Mutating a nanobody against a Tenacibaculum alpha/beta hydrolase

The surface covered by this nanobody consists of a beta strand of the target, the helices around it and a few nearby loop residues, with a mix of nonpolar and charged side chains. The target is an alpha/beta hydrolase family protein from Tenacibaculum, and the binder is a VHH of 112 residues. All structures and effects described here are computed predictions, plausible but untested by experiment.

Target sequence: MKNNEKRKLIILSDLWGNKEIDWIYGYVSELRNKFEIVFYDVRELASIDTSKEEEESIHKEFLSGGIERAIERLKLEELTKDSILLGFSIGGTIGWKYAIETGLVAKLICISSTRLRYEKVKPSCEIDLYFGNKDTYAPDEKWFEELAINKITLEGGHTIYKKESFSKFISFQLLQ

Starting binder: EVQLVESGGGLVQAGGSLRLSCVASGITSSRNRLAWYRQPPGNERDWVATIYLGTTEYADSVKGRFTVSRDNAKNTLYLQMNSLEPEDTATYYCWDNHALIWGQGTLVTVSS

The predicted pose of the binder on its target:
């Protein structure tokens, strides 16, 4: 029956994980009737102390092995084929690499994801990349052209994904 | 729609035992990270225990007294609470960290 056939939507947090996460419900409340939602706090995947409160300290832990630990943990914990993956900031970066390494993702949606400009290979799945037009961490146009990836640019900065209007827009796209 | 419903709360004497249940309705995964939290009267919600992929973790205040377990066939999470103290008095909440869903809570009162 249709209820047992809901496609999984994997959601990977930004570097704050589960802290002050109310903005996530702009996505989840719209999508949970169509998708089986599976949220991952990327700090927990990376074994980073979730009591940390300083962004720079958390970011340094991701750069010093945390990203790799999160990818490896996600590969062990998330085994569903043909999933959709929605990742925010560093969560999109983790999702990108997970999608490449496993081949399990049918569609990858990365929003405001950092460090993608260092990637030379893309996942083989459908990819949508979203950036605010004021987000200075977005890869340059040449990177998108070389990898043949659609970029969707909207008015806003790095944290555009926390805005209700944006979460409704993304949700509408996924419900089509 | 996933819903979590707790039951098994009530009044119990100090030193007693109680088992809480949390039944998931709707589509859930046996791989989801599930937890118990509790909110003492007038206080913030505190983490109690987590179960994920066969691994359990406990807050220091309940180690050795509380046991979290799950029955995947019944989509049910349990919290066995032994050697209860008045300080364990709280509303106990079930949490599915992957689905981002809280239960409505069940009140446990431990009298001296």
């Amino acid at each position: 029956m249709k209820n047992n056939e809901k496609r999984k939507l994997i959601i990977l947090s930004d570097l704050w994980g589960n802290k002050e996460i109310d903005w996530i419900y702009g996505y989840v409340s719209e999508l949970r009737n169509k998708f089986e939602i599976v949220f991952y706090d990327v700090r927990e995947l990376a074994s980073i102390d979730t009591s940390k409160e300083e962004e720079e300290s958390i970011h340094k832990e991701f750069l010093s092995g945390g990203i790799e630990r999160a990818i490896e943990r996600l590969k062990l914990e998330e085994l569903t084929k043909d999933s959709i993956l929605l990742g925010f900031s560093i969560g999109g970066t983790i999702g990108w690499k997970y999608a490449i390494e496993t081949g399990l993702v049918a569609k990858l949606i990365c929003i405001s994801s950092t460090r993608l400009r260092y990637e030379k290979v893309k996942p083989s799945c459908e990819i949508d990349l979203y950036f605010g037009n004021k987000d200075t961490y977005a890869p340059d146009e040449k990177w998108f052209e070389e990898l043949a990836i659609n970029k969707i640019t909207l008015e806003g900065g790095h944290t555009i994904y926390k805005k209700e209007s944006f979460s409704k827009f993304i949700s509408f796209q996924l419900l089509q | 729609e996933v819903q979590l419903v707790e039951s098994g709360g009530g009044l119990v004497q100090a030193g007693g035992s109680l088992r809480l249940s949390c039944v998931a309705s709707g589509i859930t995964s046996s791989r989801n990270r599930l937890a118990w939290y509790r909110q003492p009267p007038g206080n913030e919600r505190d983490w109690v225990a987590t179960i994920y992929l066969g691994t359990t973790e406990y807050a220091d205040s309940v180690k050795g007294r509380f046991t979290v377990s799950r029955d995947n066939a019944k989509n049910t999470l349990y919290l066995q609470m032994n050697s209860l103290e008045p300080e364990d008095t709280a509303t106990y909440y079930c949490w599915d960290n992957h689905a981002l869903i809280w239960g409505q809570g069940t009140l446990v009162t431990v009298s001296s």

Numbering runs sequentially along each chain and follows no antibody scheme. At the start, the binder's CDR3 pairs with the target strand through a backbone hydrogen bond from H98 to target F39. Binder L100 lies against target I24, Y25 and F39, and binder I101 against target R32. In CDR1, R33 forms a salt bridge with target E44 but also sits near the like charge of target R73. Each step mutates the template, the best design so far.

Step 1 examines N97->Y + L100->E in CDR3. Predicted binding is diminished. Binder N97 only grazes target N18, F39 and E44, whereas L100 rests on a hydrophobic patch. The variant has no reliable pose, so its contacts are unknown. A carboxylate on that patch is a likely cost, though the tyrosine may contribute. The template stays.

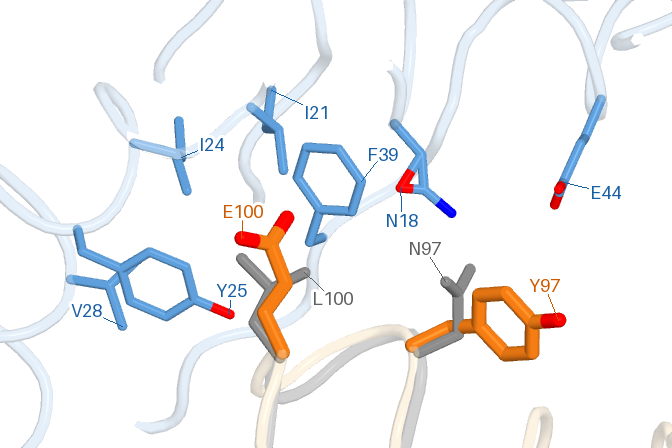
N97->Y + L100->E laid onto the template's pose, with old side chains gray, new ones orange and target residues, including N18, I24, Y25 and F39, blue. The close-ups each come from a single predicted structure, whose polar contacts are dashed; the text counts only contacts that most of the models share.

Step 2 is Y52->W in CDR2, which pushes predicted binding downward. The tyrosine lies against target E77 and hydrogen-bonds to it; with tryptophan, the binder cannot be placed with confidence. The missing hydroxyl or the larger ring could be responsible. Y52 is kept.

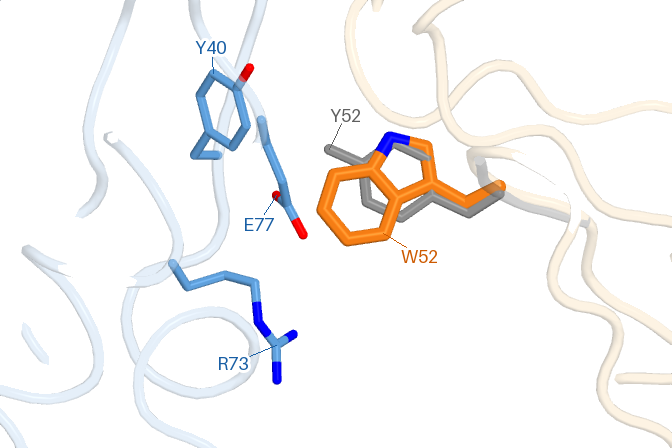
Y52->W laid onto the template's pose beside target Y40, R73 and E77.

In step 3, the S29->Y + N97->G form of the binder is predicted to grip the target more tightly. The mutated residues' own contacts do not explain this: position 29 in CDR1 loses a faint touch on target E36, and G97 only brushes target F39.

The pose shifts, however. Binder R31 gains a salt bridge with target E77, binder W95 a hydrogen bond to target Y25, and binder L100 a contact with target V28. Binder R33 is also no longer close to target R73. In exchange, binder Y52 and H98 stop packing against target E77 and V38, respectively. A small, flexible glycine may let CDR3 settle differently, but neither mutation is tested alone. Both enter the template.

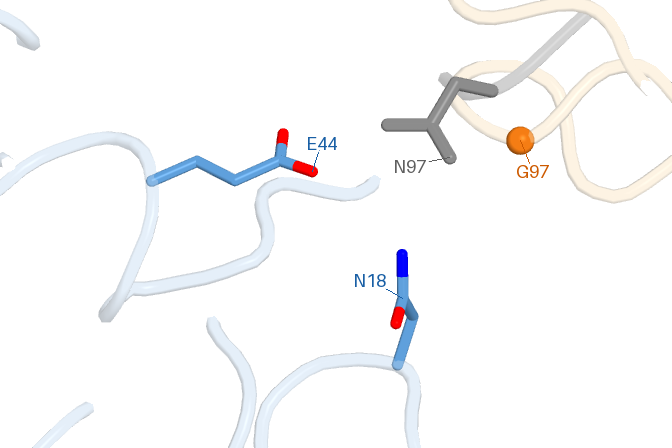
N97->G with target N18 and E44.

Step 4, mutation L100->T. Predicted affinity flag: sharply down. The leucine now spans target I24, Y25, V28 and F39, while its backbone hydrogen-bonds to target R32. The threonine variant yields no dependable pose, probably because a shorter, partly polar side chain covers this patch poorly. The template is unchanged.

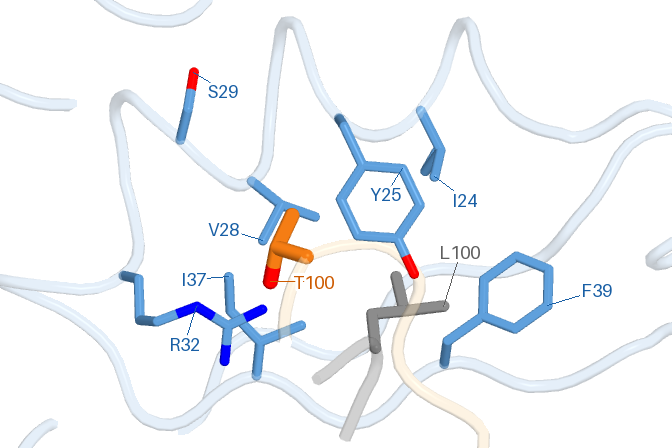
L100->T overlaid on the template's pose among target I24, Y25, V28, R32 and F39.

Step 5 logs R33->F + L53->R + L100->F. Predicted affinity: much worse. Binder position 33 gives up the charge that pairs with target E44. Position 53 in CDR2, which skims target R73, acquires a like charge, and position 100 brings a rigid ring to the hydrophobic patch. Any of these could hurt, and the pose is too uncertain to separate them. None is retained.

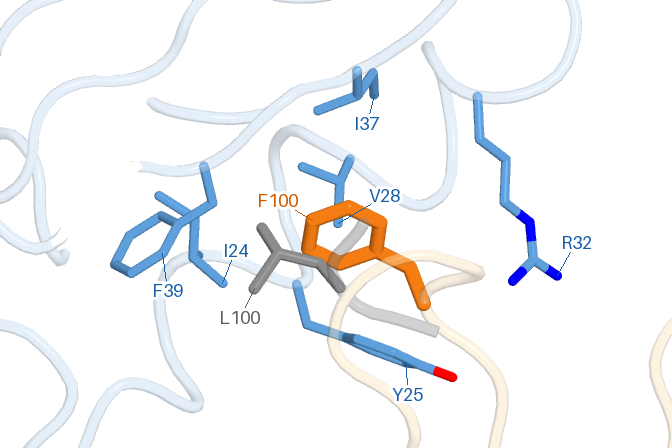
L100->F with target I24, Y25, V28 and F39.

Step 6 examines L100->D. Modelled binding is greatly diminished. Leucine's nonpolar packing gives way to a short, charged side chain, and no trustworthy pose remains. Aspartate would presumably have to shed water to sit on the patch, with little in return. L100 stays.

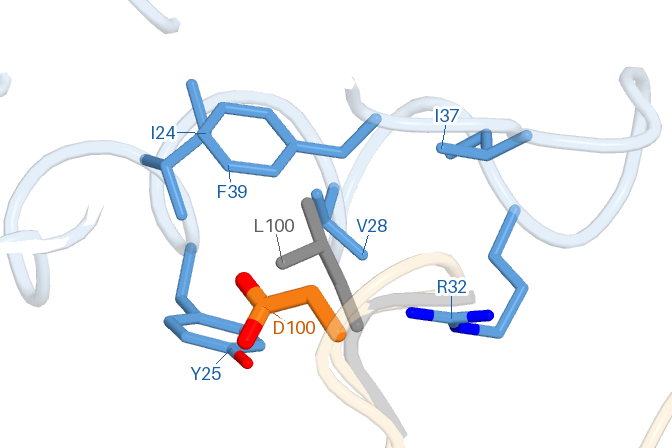
L100->D laid onto the template's pose near target I24, Y25, V28 and F39.

Step 7, R33->F + Y52->S + I101->T, pushes predicted binding far downward. In the template, binder R33 pairs with target E44, binder Y52 lightly touches target E44 and R73, and binder I101 leans on target R32. The variant's placement is uncertain. Losing a salt bridge while trimming the other side chains plausibly removes too much support. The set is dropped.

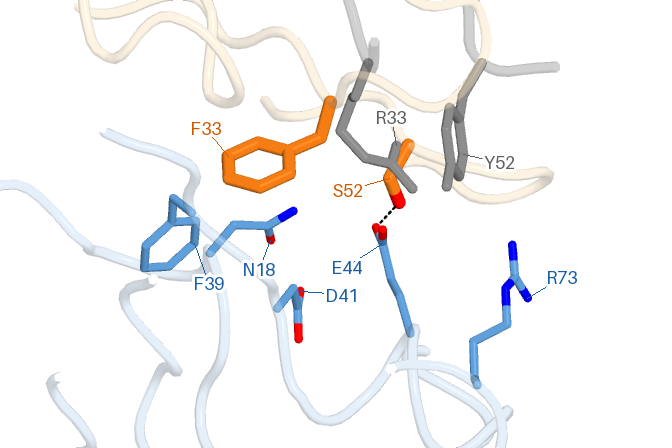
R33->F + Y52->S with target N18, D41, E44 and R73.

In step 8, the R31->K + Y52->F + L100->F form is expected to grip far less tightly. The swaps look conservative, yet no reliable pose emerges. Lysine may not reproduce the bridge from binder R31 to target E77, and phenylalanine may fit the patch less well than leucine. Binder Y52 has only marginal contacts to lose. The causes stay unresolved, and the template stands.

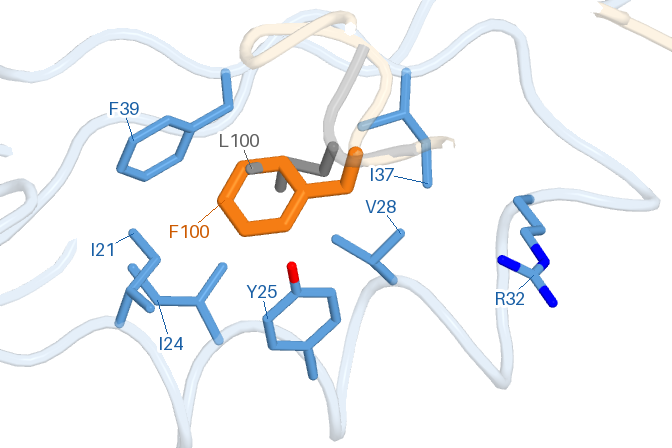
L100->F with target I21, I24, Y25, V28 and F39.

Step 9, mutations Y29->L + G97->R + H98->N. Predicted affinity flag: sharply down. Binder Y29 has no stable contact and G97 hardly any, but H98 pairs with the backbone of target F39 and rests against target Y40. The variant cannot be placed securely. A bulky residue at 97 or a smaller one at 98 may unsettle the strand pairing. Nothing carries forward.

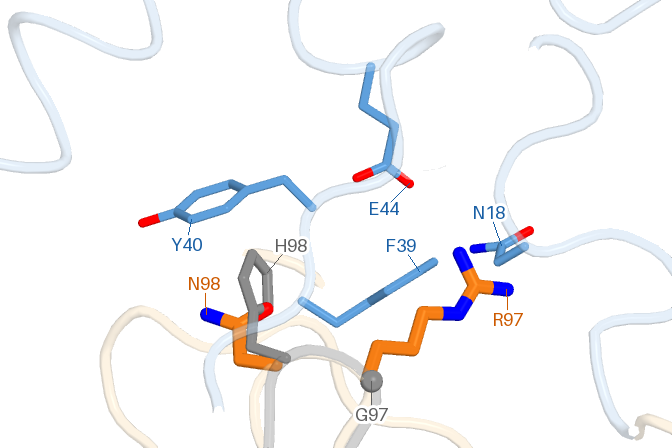
G97->R + H98->N overlaid on the template's pose by target N18, F39, Y40 and E44.

Step 10 logs R33->V + L53->Y. Computed affinity: much worse. Valine cannot replace the salt bridge to target E44, and tyrosine adds bulk where leucine just reaches target R73. Without a dependable pose, the lost charge is a reasonable suspect but remains unproven. The template holds.

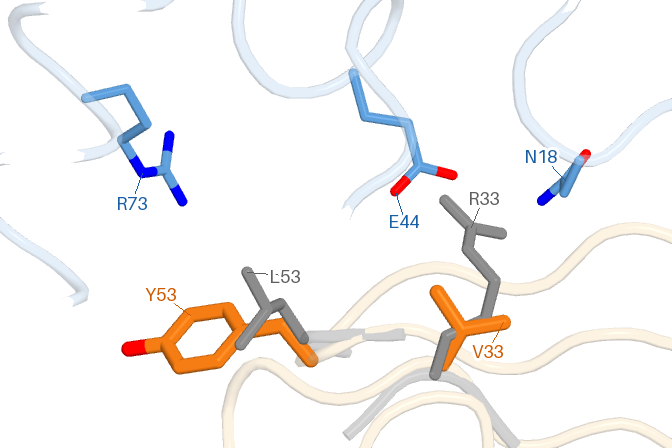
R33->V + L53->Y laid onto the template's pose with target N18, E44 and R73.

Step 11 examines L100->W. Predicted binding is greatly diminished. Leucine fits between the target's helix and F39, whereas tryptophan gives no convincing pose. Hydrophobicity alone therefore seems insufficient here, and size and shape probably matter too. L100 is kept.

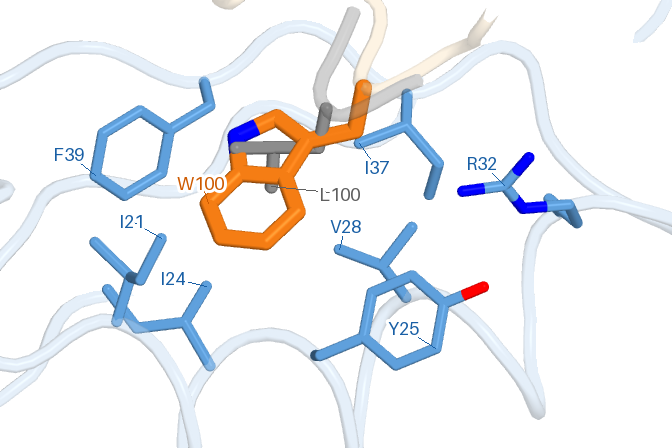
L100->W among target I21, I24, Y25, V28 and F39.

Step 12, T28->S + G97->N + H98->N, pushes modelled binding far downward. Binder T28 has no lasting target contact, so suspicion falls on CDR3, where asparagine returns to 97 and position 98 loses the ring lying against target Y40. The new pose is too uncertain to confirm this. The mutations are discarded.

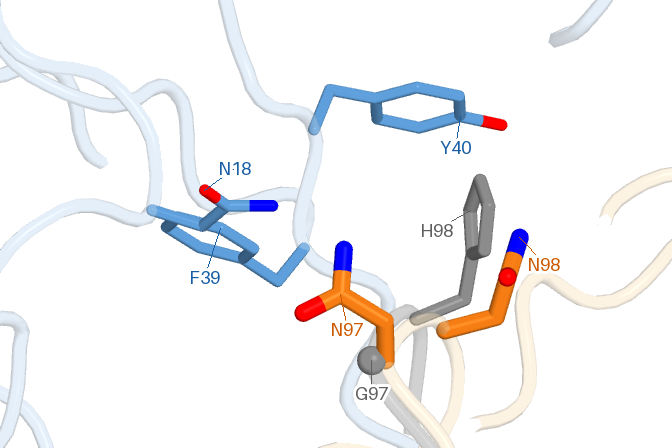
G97->N + H98->N overlaid on the template's pose beside target N18, F39 and Y40.

In step 13, the H98->R form is predicted to grip more tightly. Arginine preserves the backbone pairing with target F39 and the packing against Y40. It adds contact with target V38 and a further hydrogen bond to the F39 backbone. A long side chain tipped with hydrogen-bond donors appears well suited to lying along this strand. R98 joins the template.

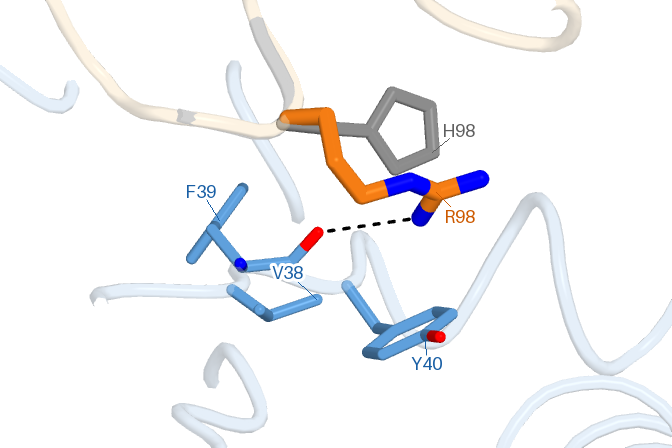
H98->R with target V38, F39 and Y40.

Step 14, mutations G26->D + Y52->A + R98->K. Predicted affinity flag: down. Binder position 26 makes no stable contact before or after. Binder Y52 by now packs against target E44, and alanine gives that up. K98 keeps the strand pairing and packing and gains a salt bridge with target E77, but lacks arginine's extra hydrogen bond to target F39. The losses seem to outweigh the gain, and the template stays.

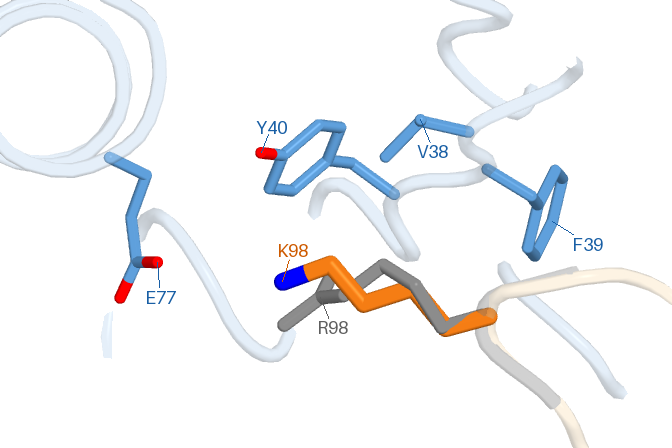
R98->K with target V38, F39, Y40 and E77.

Step 15 logs T28->I + N32->A + A99->L. Predicted affinity: greatly improved. Binder positions 28 and 32 have no steady hold on the target in either form, and L99 makes the same backbone hydrogen bond to target R32 as alanine. These contacts do not explain the gain. Elsewhere, binder R31 now packs against target R73, and binder R98 forms a salt bridge with target E77. The mutations may help position the loops, though none can be credited individually. All three enter the template.

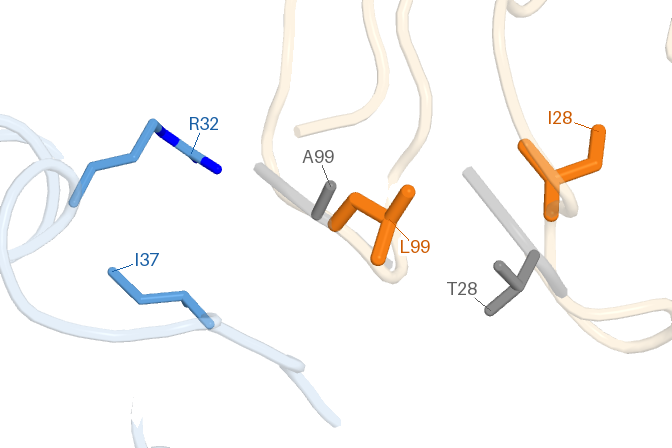
T28->I + A99->L with target R32 and I37.

Step 16 examines R33->Q + Y52->I. Predicted binding is diminished. Binder Q33 trades the salt bridge with target E44 for packing and a hydrogen bond at target N18. Binder I52 still lies against E44, and binder R31 picks up a bridge to it, but this rearrangement apparently compensates only in part. Neither mutation is kept.

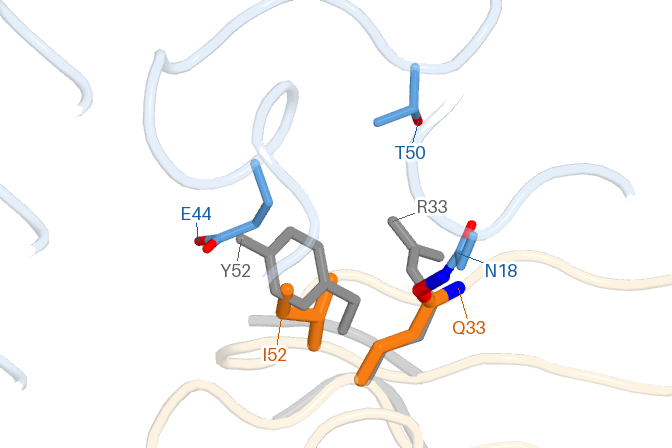
R33->Q + Y52->I with target N18, E44 and T50.

Step 17, R98->E, pushes computed binding far downward. The arginine bonds to target F39, packs against Y40 and pairs with E77; the glutamate variant has no reliable pose. Reversing the charge removes the side chain's hydrogen-bond donors and likely turns attraction to E77 into repulsion. R98 stays.

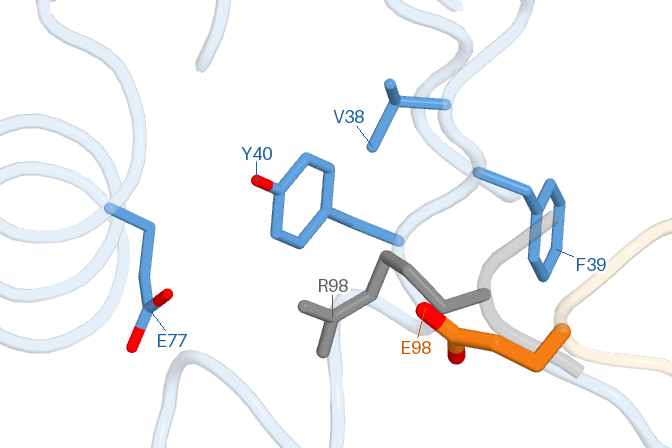
R98->E beside target V38, F39, Y40 and E77.

In step 18, the R33->H + R98->K + L100->F form is predicted to grip far less tightly. Binder H33 hydrogen-bonds to target N18 and E44 and packs against the latter, but the salt bridge is gone. K98 retains the bridge to target E77 and touches V38, while losing the extra bond to F39. F100 keeps leucine's contacts and adds target I21, yet binder W95 loses its hydrogen bond to target Y25. The added packing seems a poor exchange for the lost polar interactions. The template is retained.

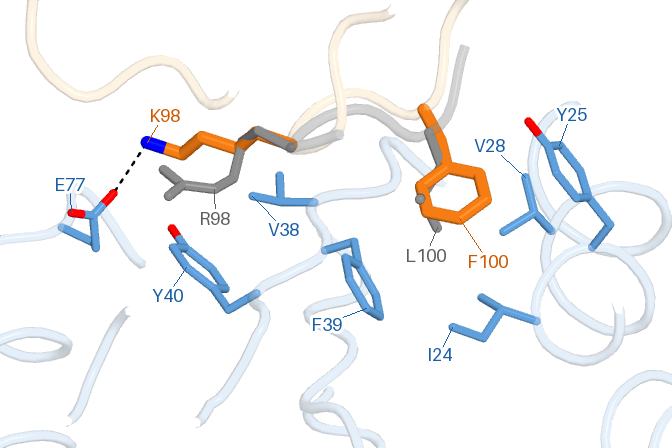
R98->K + L100->F with target I24, Y25, V28, F39, Y40 and E77.

The best design overall is the template from step 15, carrying T28->I + S29->Y + N32->A + N97->G + H98->R + A99->L. It is predicted to bind far better than the start, with a confidently modelled interface.

Final binder: EVQLVESGGGLVQAGGSLRLSCVASGIIYSRARLAWYRQPPGNERDWVATIYLGTTEYADSVKGRFTVSRDNAKNTLYLQMNSLEPEDTATYYCWDGRLLIWGQGTLVTVSS

In this complex, binder Y29 hydrogen-bonds to target K8 and lies against target V38. The framework also contributes: E1 and R45 form salt bridges with target K6 and D22, respectively, and W102 packs against and hydrogen-bonds to target Y25.

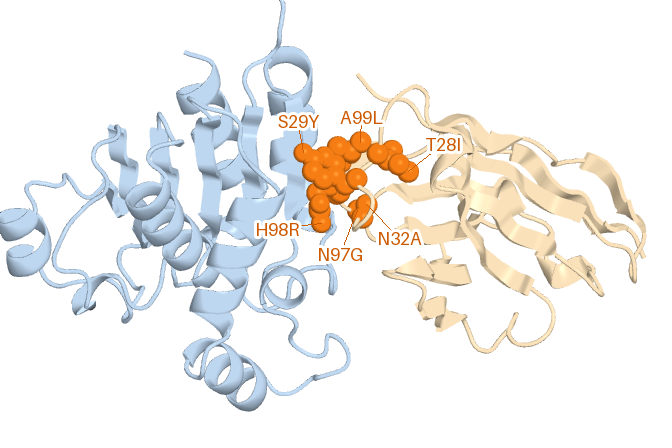
The final complex, with the target pale blue, the binder pale orange and side chains that differ from the start as orange spheres.

The predictions favor a binder anchored through CDR3. Position 100 wants leucine on the patch formed by target I24, Y25, V28 and F39, with binder W95 and W102 bonding to Y25 alongside. Position 98 does best with arginine, which combines strand pairing, an extra hydrogen bond to target F39 and a bridge to target E77. In CDR1, arginines at 31 and 33 match target E77 and E44, although they are only ever replaced alongside other residues. Tyrosine remains the preferred residue at 52. G97 with Y29, and I28 with A32 and L99, are favored as groups, possibly for their effect on loop position.

The predictions disfavor threonine, aspartate and tryptophan at binder position 100, a negative charge at 98 and tryptophan at 52. Every combination that installs F100, removes R33 or enlarges G97 is also predicted to weaken binding, so those changes call for caution.